Researcher: The target is CopZ, a bacterial copper chaperone, and the binder is a 91-residue minibinder.

Target sequence: MESTIKIEGMTCKHCQMRVEKTLSSLDGVEKVTVDLEKGLAHVQSNTSLNETILKEKIDDAGYKVISIE

Starting binder: QLRRARRLLRRLRRLARRMRRLREQIQDFIEVVEEFFERLEEEEEEEEEEEREEEREELVEFAQSMLDNNPDLEREMRRIIRQLLELIRQQ

Backbone model:
Amino acid sequence: MESTIKIEGMTCKHCQMRVEKTLSSLDGVEKVTVDLEKGLAHVQSNTSLNETILKEKIDDAGYKVISIE
Amino acid sequence: QLRRARRLLRRLRRLARRMRRLREQIQDFIEVVEEFFERLEEEEEEEEEEEREEEREELVEFAQSMLDNNPDLEREMRRIIRQLLELIRQQ
Repeated sequence: MESTIKIEGMTCKHCQMRVEKTLSSLDGVEKVTVDLEKGLAHVQSNTSLNETILKEKIDDAGYKVISIE
Repeated sequence: QLRRARRLLRRLRRLARRMRRLREQIQDFIEVVEEFFERLEEEEEEEEEEEREEEREELVEFAQSMLDNNPDLEREMRRIIRQLLELIRQQ
């Protein structure tokens, strides 16, 4: 399964690395690829992502989920 | 300069321990800034000028992003991050 997540506030390389670590920590996530210029994270997972937990963890890291598709 | 940066980083680390939101981002920032100033202390000037400029620019972006994206930062933390940003720019 692949999800595309738009994230506000991810504007630097270190920000990208923190977001990648955060998303990779979620159950079922196999790969995370970030497009820093577009503010998008592409997530490949073997299960459905829990959107509530995902949004909470991204917010705790200092960023904000705008949309998940 | 280095001594002041270390003092500011100690204060920021202390304040960050009380946070739930942003704690990891601030701890990441502290580590990268510490490494930057440690490398400056050990660096032979002419060998690493270009890499230092790239590293400085990345740190400036990191600090500015935290300040811009988080209007809810405590005043003291915001002040410390701004002072570190100024010290980084001077290097």

Where do they meet?

Modeller: The site spans the target's G9 to C15 stretch, helical R18 and T22, and D59 to Y63. The binder meets it with a loop and its second and third helices. Every structure and binding effect here is computed, not measured.

Researcher: What does the binder substitution L59V do, in helix 3?

Modeller: Predicted binding is essentially unchanged, so the starting binder remains the working design. L59 only grazes the target's H14, and the shorter valine has no consistent contact, suggesting that this touch matters little.

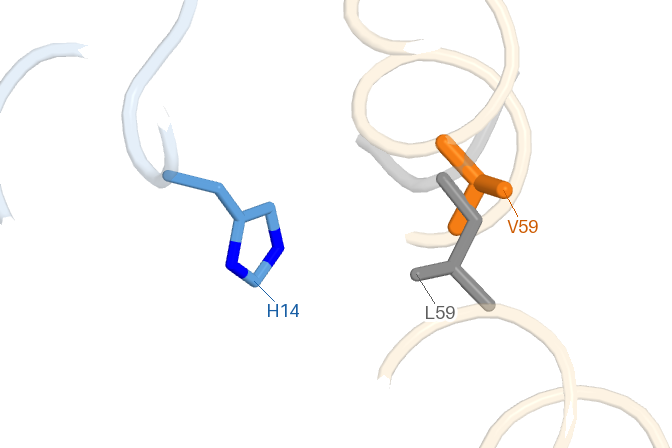
L59V beside the target's H14, with the old side chain gray, the new one orange and target residues blue. Here and below, any dashes link polar atoms that lie close in one sampled model; a bond that most other predictions lack is treated as absent in the text.

Researcher: And E61L, in the same helix?

Modeller: It improves predicted binding and enters the working design. Either side chain merely brushes the target's T11 and C12, so removing a charge there may help indirectly. Elsewhere, binder R21 gains a salt bridge to target D59 and binder E58 a hydrogen bond to K13's backbone, while binder S65 loses its bond to T11.

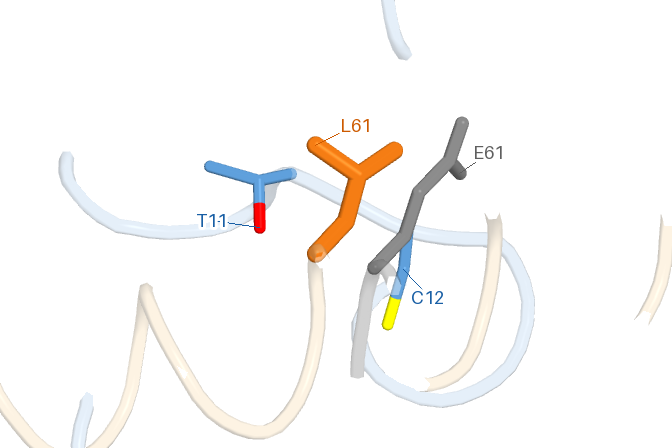
E61L with the target's T11 and C12.

Researcher: How does Q25L/F62H fare?

Modeller: Predicted binding is greatly reduced. In helix 2, Q25 hydrogen-bonds to the target's Y63; leucine cannot, and rests against R18 instead. In helix 3, F62 lies against the target's C12, H14 and C15, whereas the smaller, more polar histidine misses C15. Either change could be responsible.

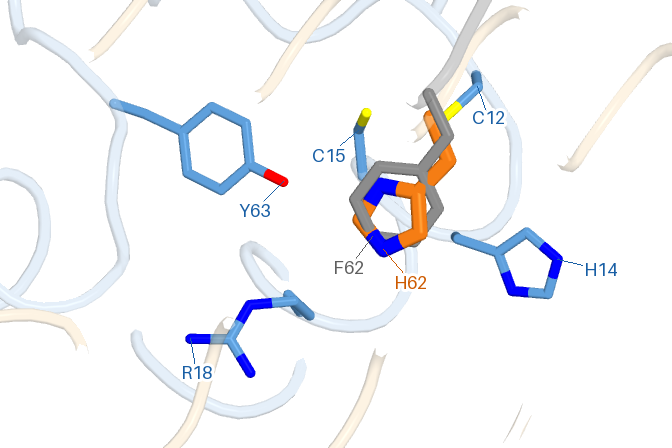
F62H with the target's C12, H14, C15, R18 and Y63.

Researcher: What about F62E alone?

Modeller: It sharply reduces predicted binding, leaving no reliable model of the complex. Glutamate replaces a broad hydrophobic ring with a charge, which probably suits the cysteine and histidine surface poorly.

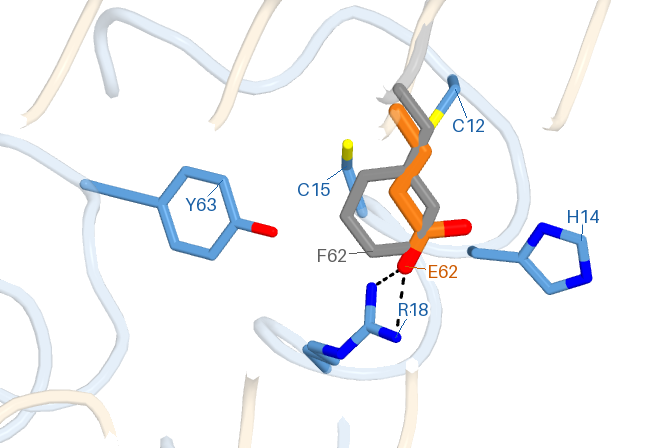
F62E with the target's C12, H14, C15, R18 and Y63.

Researcher: What happens with E24D/N69H?

Modeller: Predicted binding holds about level, and the working design stays. Aspartate at 24, in helix 2, preserves the salt bridge to the target's R18. At 69, in helix 3, histidine trades a hydrogen bond to G9's backbone for packing against the target's E8 and G9, perhaps an even exchange.

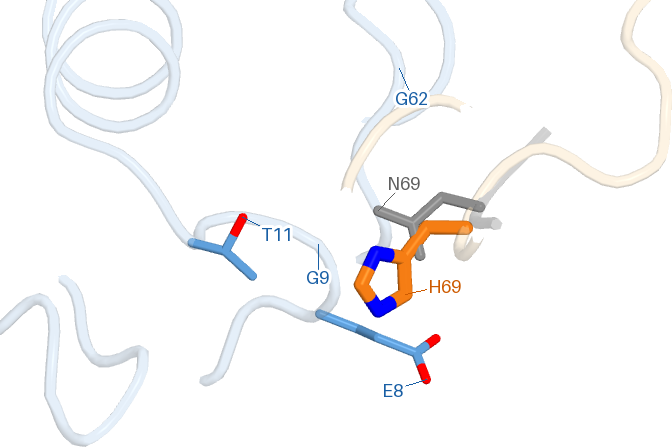
N69H with the target's E8, G9, T11 and G62.

Researcher: And E58K/L61F?

Modeller: Predicted binding is heavily reduced, with no trustworthy placement of the binder. E58, in helix 3, had leaned on the target's K13 and bonded to its backbone. Lysine could repel K13, though the added bulk at 61 may also interfere.

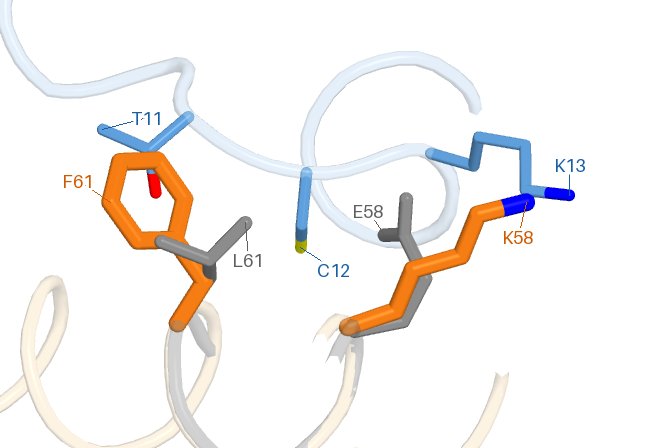
E58K/L61F, laid onto the earlier design's pose, with the target's T11, C12 and K13.

Researcher: What does Q25D do?

Modeller: It reduces predicted binding. The shorter aspartate loses the hydrogen bond to the target's Y63, settling against A61, G62 and Y63, while binder L22 loses its backbone bond to D60. A negative charge may be unwelcome so near the target's acidic D59 and D60.

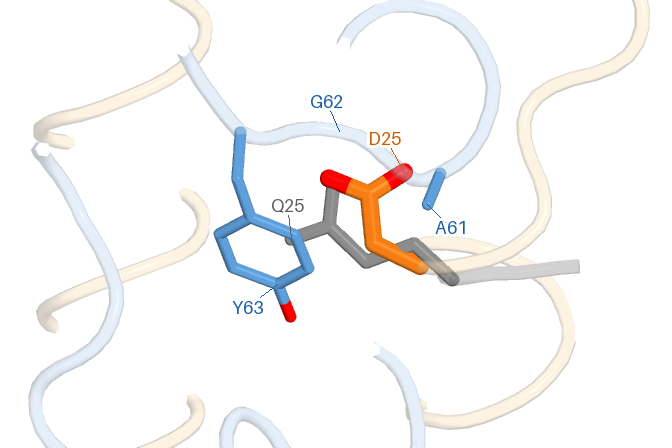
Q25D with the target's A61, G62 and Y63.

Researcher: How about L61E/S65N?

Modeller: Predicted binding is reduced. In helix 3, asparagine keeps S65's bond to the target's G9 backbone, adds one to T11 and touches C15. But the binder loses the R21 salt bridge and E58 backbone bond that arrived with L61, so restoring glutamate could explain the decline.

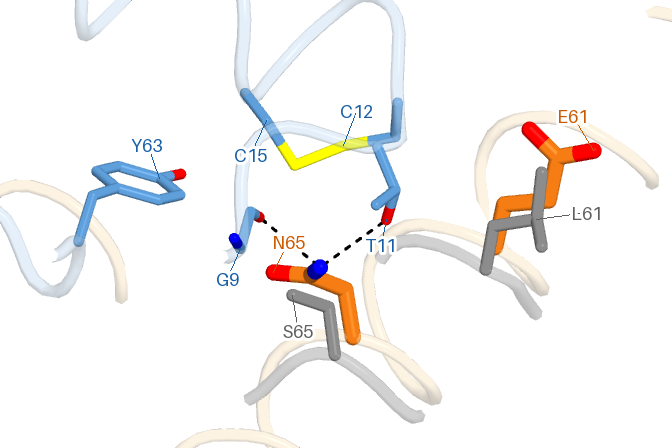
L61E/S65N with the target's G9, T11, C12, C15 and Y63.

Researcher: And E24Q/N70T?

Modeller: That pair reduces predicted binding. Neutral glutamine still lies against the target's R18 but cannot form E24's salt bridge. Threonine at loop position 70 gives up a faint contact with the target's G62. The lost charge pairing seems likelier to matter, though it isn't isolated.

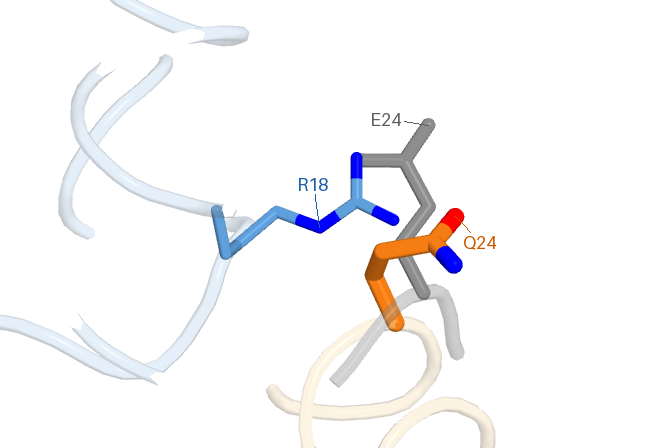
E24Q with the target's R18.

Researcher: What comes of R21Y/L59M?

Modeller: Predicted binding is about the same, so neither is kept. Tyrosine at loop position 21 swaps arginine's salt bridge to target D59 for a hydrogen bond to D60. Binder R23 takes over the bridge, possibly compensating. Binder position 59 has no stable contact either way.

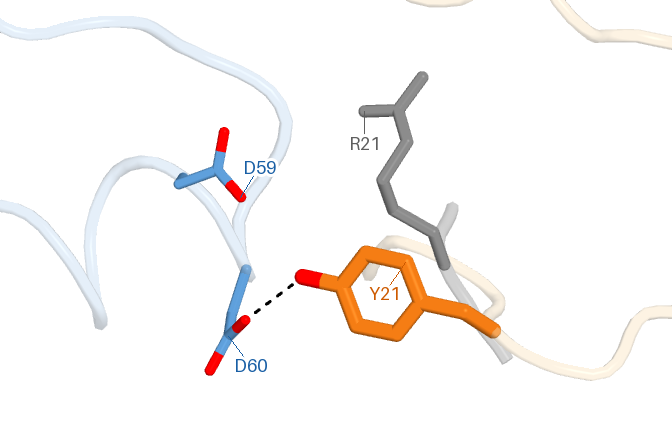
R21Y with the target's D59 and D60, the old binder laid onto the new pose.

Researcher: And R21L/R56Q?

Modeller: Predicted binding is improved, and this candidate becomes the working design. Leucine abandons R21's contacts with the target's D59 and D60, and position 56, in helix 3, has no lasting contact before or after. Binder E24 and Q25 gain backbone bonds to target D60 and A61, while L22's bond to D60 and Q25's to Y63 disappear. This reseating may help, but neither substitution can be credited alone.

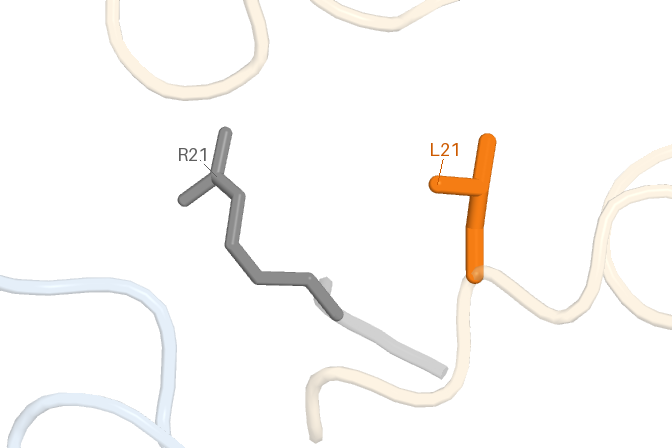
R21L, the old binder laid onto the new pose, with no target residue near enough to draw.

Researcher: What about E34A/F62Y?

Modeller: Predicted binding is far reduced, and the binder's position becomes uncertain. E34, in helix 2, had no regular target contact. Tyrosine adds a polar hydroxyl to the ring covering the target's C12, H14 and C15, which may fit badly, although E34A could act indirectly.

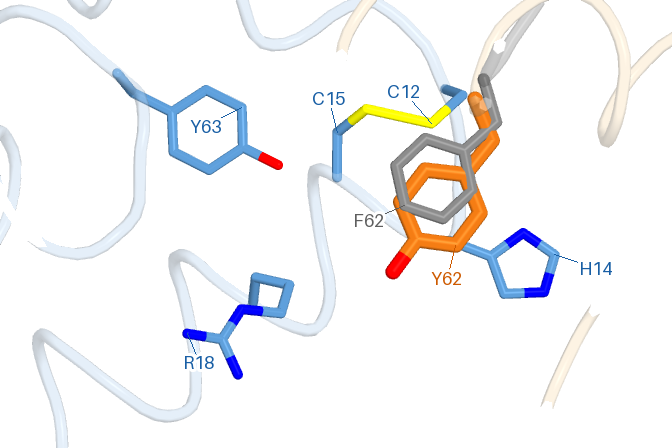
F62Y with the target's C12, H14, C15, R18 and Y63.

Researcher: And E58R/F62L?

Modeller: There is a large reduction in predicted binding, with no dependable bound structure. Arginine puts positive charge where E58 met the target's K13. Leucine is hydrophobic but lacks F62's flat face for covering the cysteines and H14. Both are plausible causes.

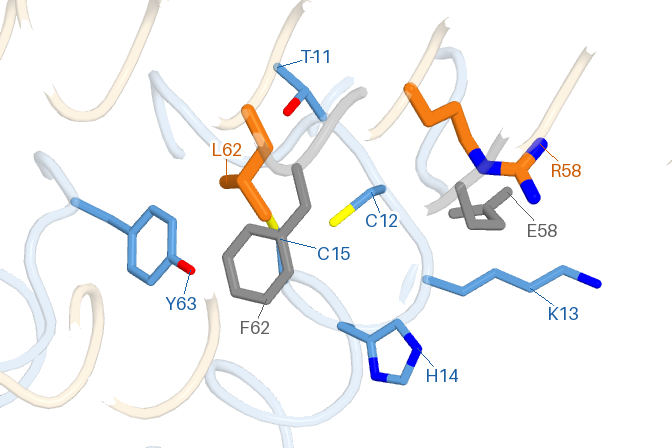
E58R/F62L with the target's T11 to C15 and Y63.

Researcher: How does L21R/M66V do?

Modeller: It improves predicted binding, and both join the working design. Where leucine had no firm contact, the restored arginine forms salt bridges with the target's D59 and D60. Binder R23 also pairs with D59, and Q25 regains its bond to Y63. Position 66, in helix 3, makes no persistent contact as either residue, but since arginine was present in earlier candidates too, valine may contribute indirectly.

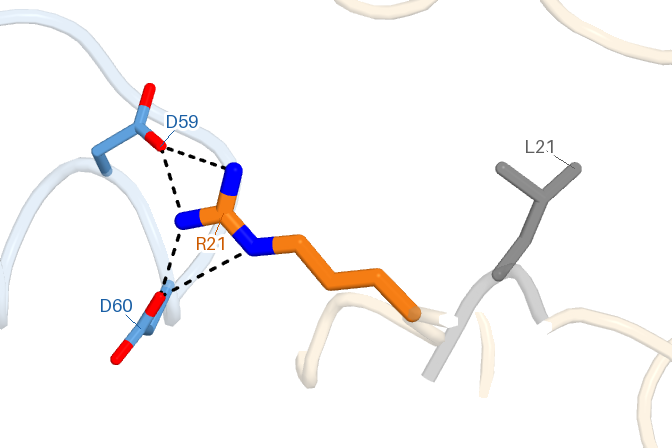
L21R with the target's D59 and D60, the old binder laid onto the new pose.

Researcher: What about V32F/S65Y?

Modeller: Predicted binding is much reduced. Phenylalanine, in helix 2, touches the target's H14 as valine did. Tyrosine replaces S65's hydrogen bond to G9 with packing against the target's G9 and Y63, and binder N69 loses its bonds to the G9 and G62 backbones. The larger rings may crowd a close fit.

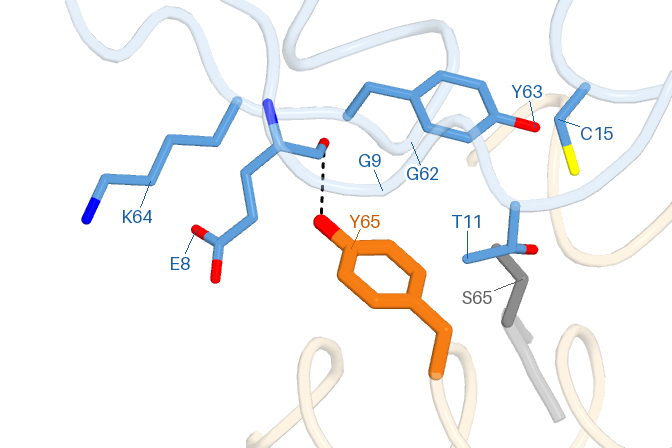
S65Y with the target's E8, G9, T11, C15, G62, Y63 and K64.

Researcher: And E24Q/F62Y?

Modeller: Together they reduce predicted binding steeply. E24's salt bridge to the target's R18 becomes a hydrogen bond, while tyrosine keeps F62's contacts with C12, H14 and C15. The lost charge or the added hydroxyl may be costly, but these similar contacts hardly explain so large a fall.

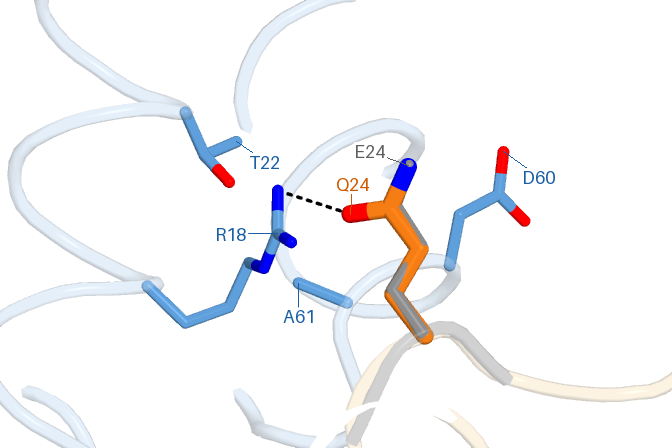
E24Q with the target's R18, T22, D60 and A61.

Researcher: What does D28Q do, in helix 2?

Modeller: Predicted binding is drastically reduced, and no convincing complex emerges. D28 forms a salt bridge with the target's R18, which glutamine cannot. As the only substitution, it points to a need for an acid here.

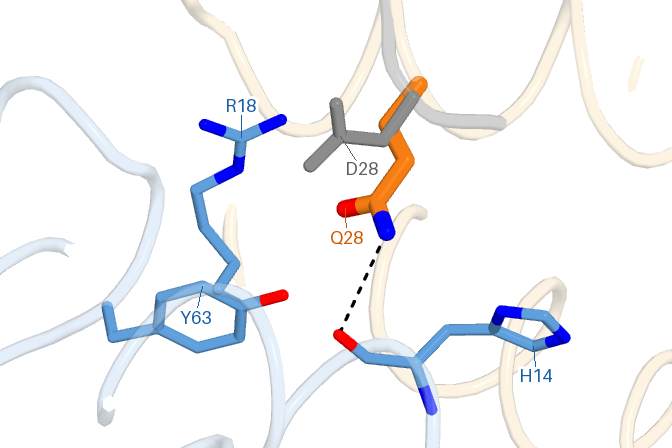
D28Q with the target's H14, R18 and Y63.

Researcher: And N69E?

Modeller: It greatly reduces predicted binding, leaving the pose unresolved. N69 hydrogen-bonds to the target's G9 and G62 backbones. Unlike asparagine or histidine, charged glutamate cannot donate a hydrogen bond, and the target's nearby E8 may repel it.

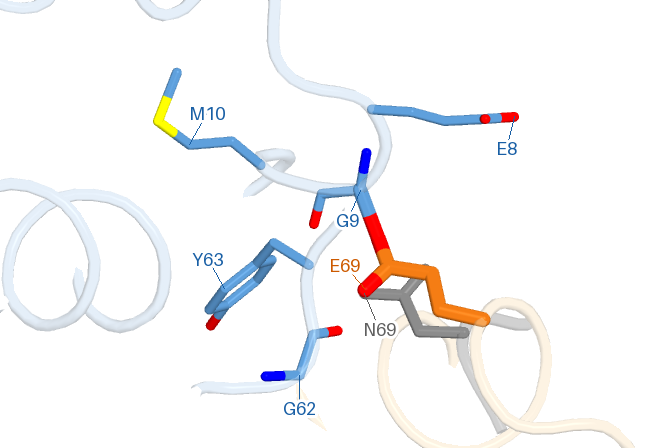
N69E with the target's E8, G9, M10, G62 and Y63.

Researcher: What about E58Q/N69D?

Modeller: Predicted binding is severely reduced, without a credible binding mode. Glutamine removes the negative charge beside the target's K13, and aspartate puts one where N69 bonded to the glycine backbones. That echoes N69E, but E58Q's share is unknown.

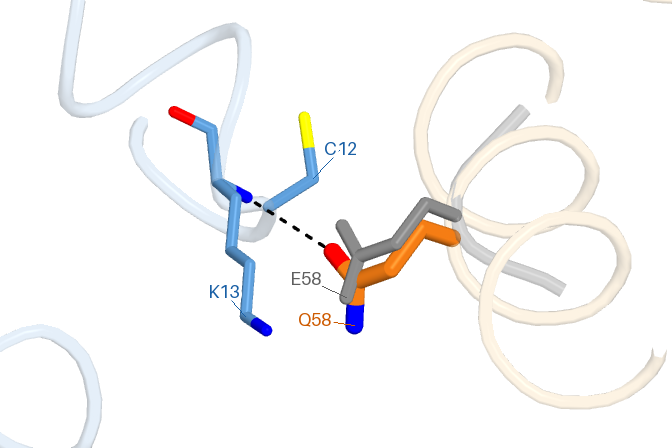
E58Q with the target's C12 and K13.

Researcher: Which design comes out best overall?

Modeller: The working design carrying R56Q/E61L/M66V, with arginine back at 21. Its predicted binding is greatly improved over the start, and its modelled interface is confident.

Final binder: QLRRARRLLRRLRRLARRMRRLREQIQDFIEVVEEFFERLEEEEEEEEEEEREEEQEELVLFAQSVLDNNPDLEREMRRIIRQLLELIRQQ

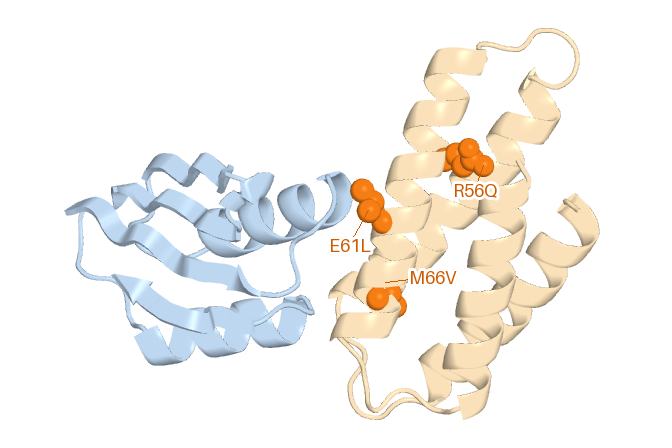
The final complex, target pale blue and binder pale orange, with side chains that differ from the start as orange spheres.

Researcher: So what does this target want from a binder?

Modeller: The predictions favor phenylalanine at binder position 62, over the target's C12, H14 and C15; every candidate replacing it fares far worse, though only glutamate is tried alone. They favor acids at 28 and probably 24 facing R18, and glutamate at 58 beside K13. Neutral polar residues suit the target's loops: Q25 at Y63, a small S65 at G9, and N69 at the glycine backbones. Arginines at 21 and 23 complement D59 and D60, although 21 tolerates alternatives.

They disfavor acids at 25, 62 and 69 and neutralizing D28. On evidence from paired substitutions, they also disfavor positive charge at 58 and bulky rings at 32 and 65. The retained changes all lie at or beyond the interface's edge, so the predictions favor preserving the central contacts and tuning around them, as with leucine in place of glutamate at 61.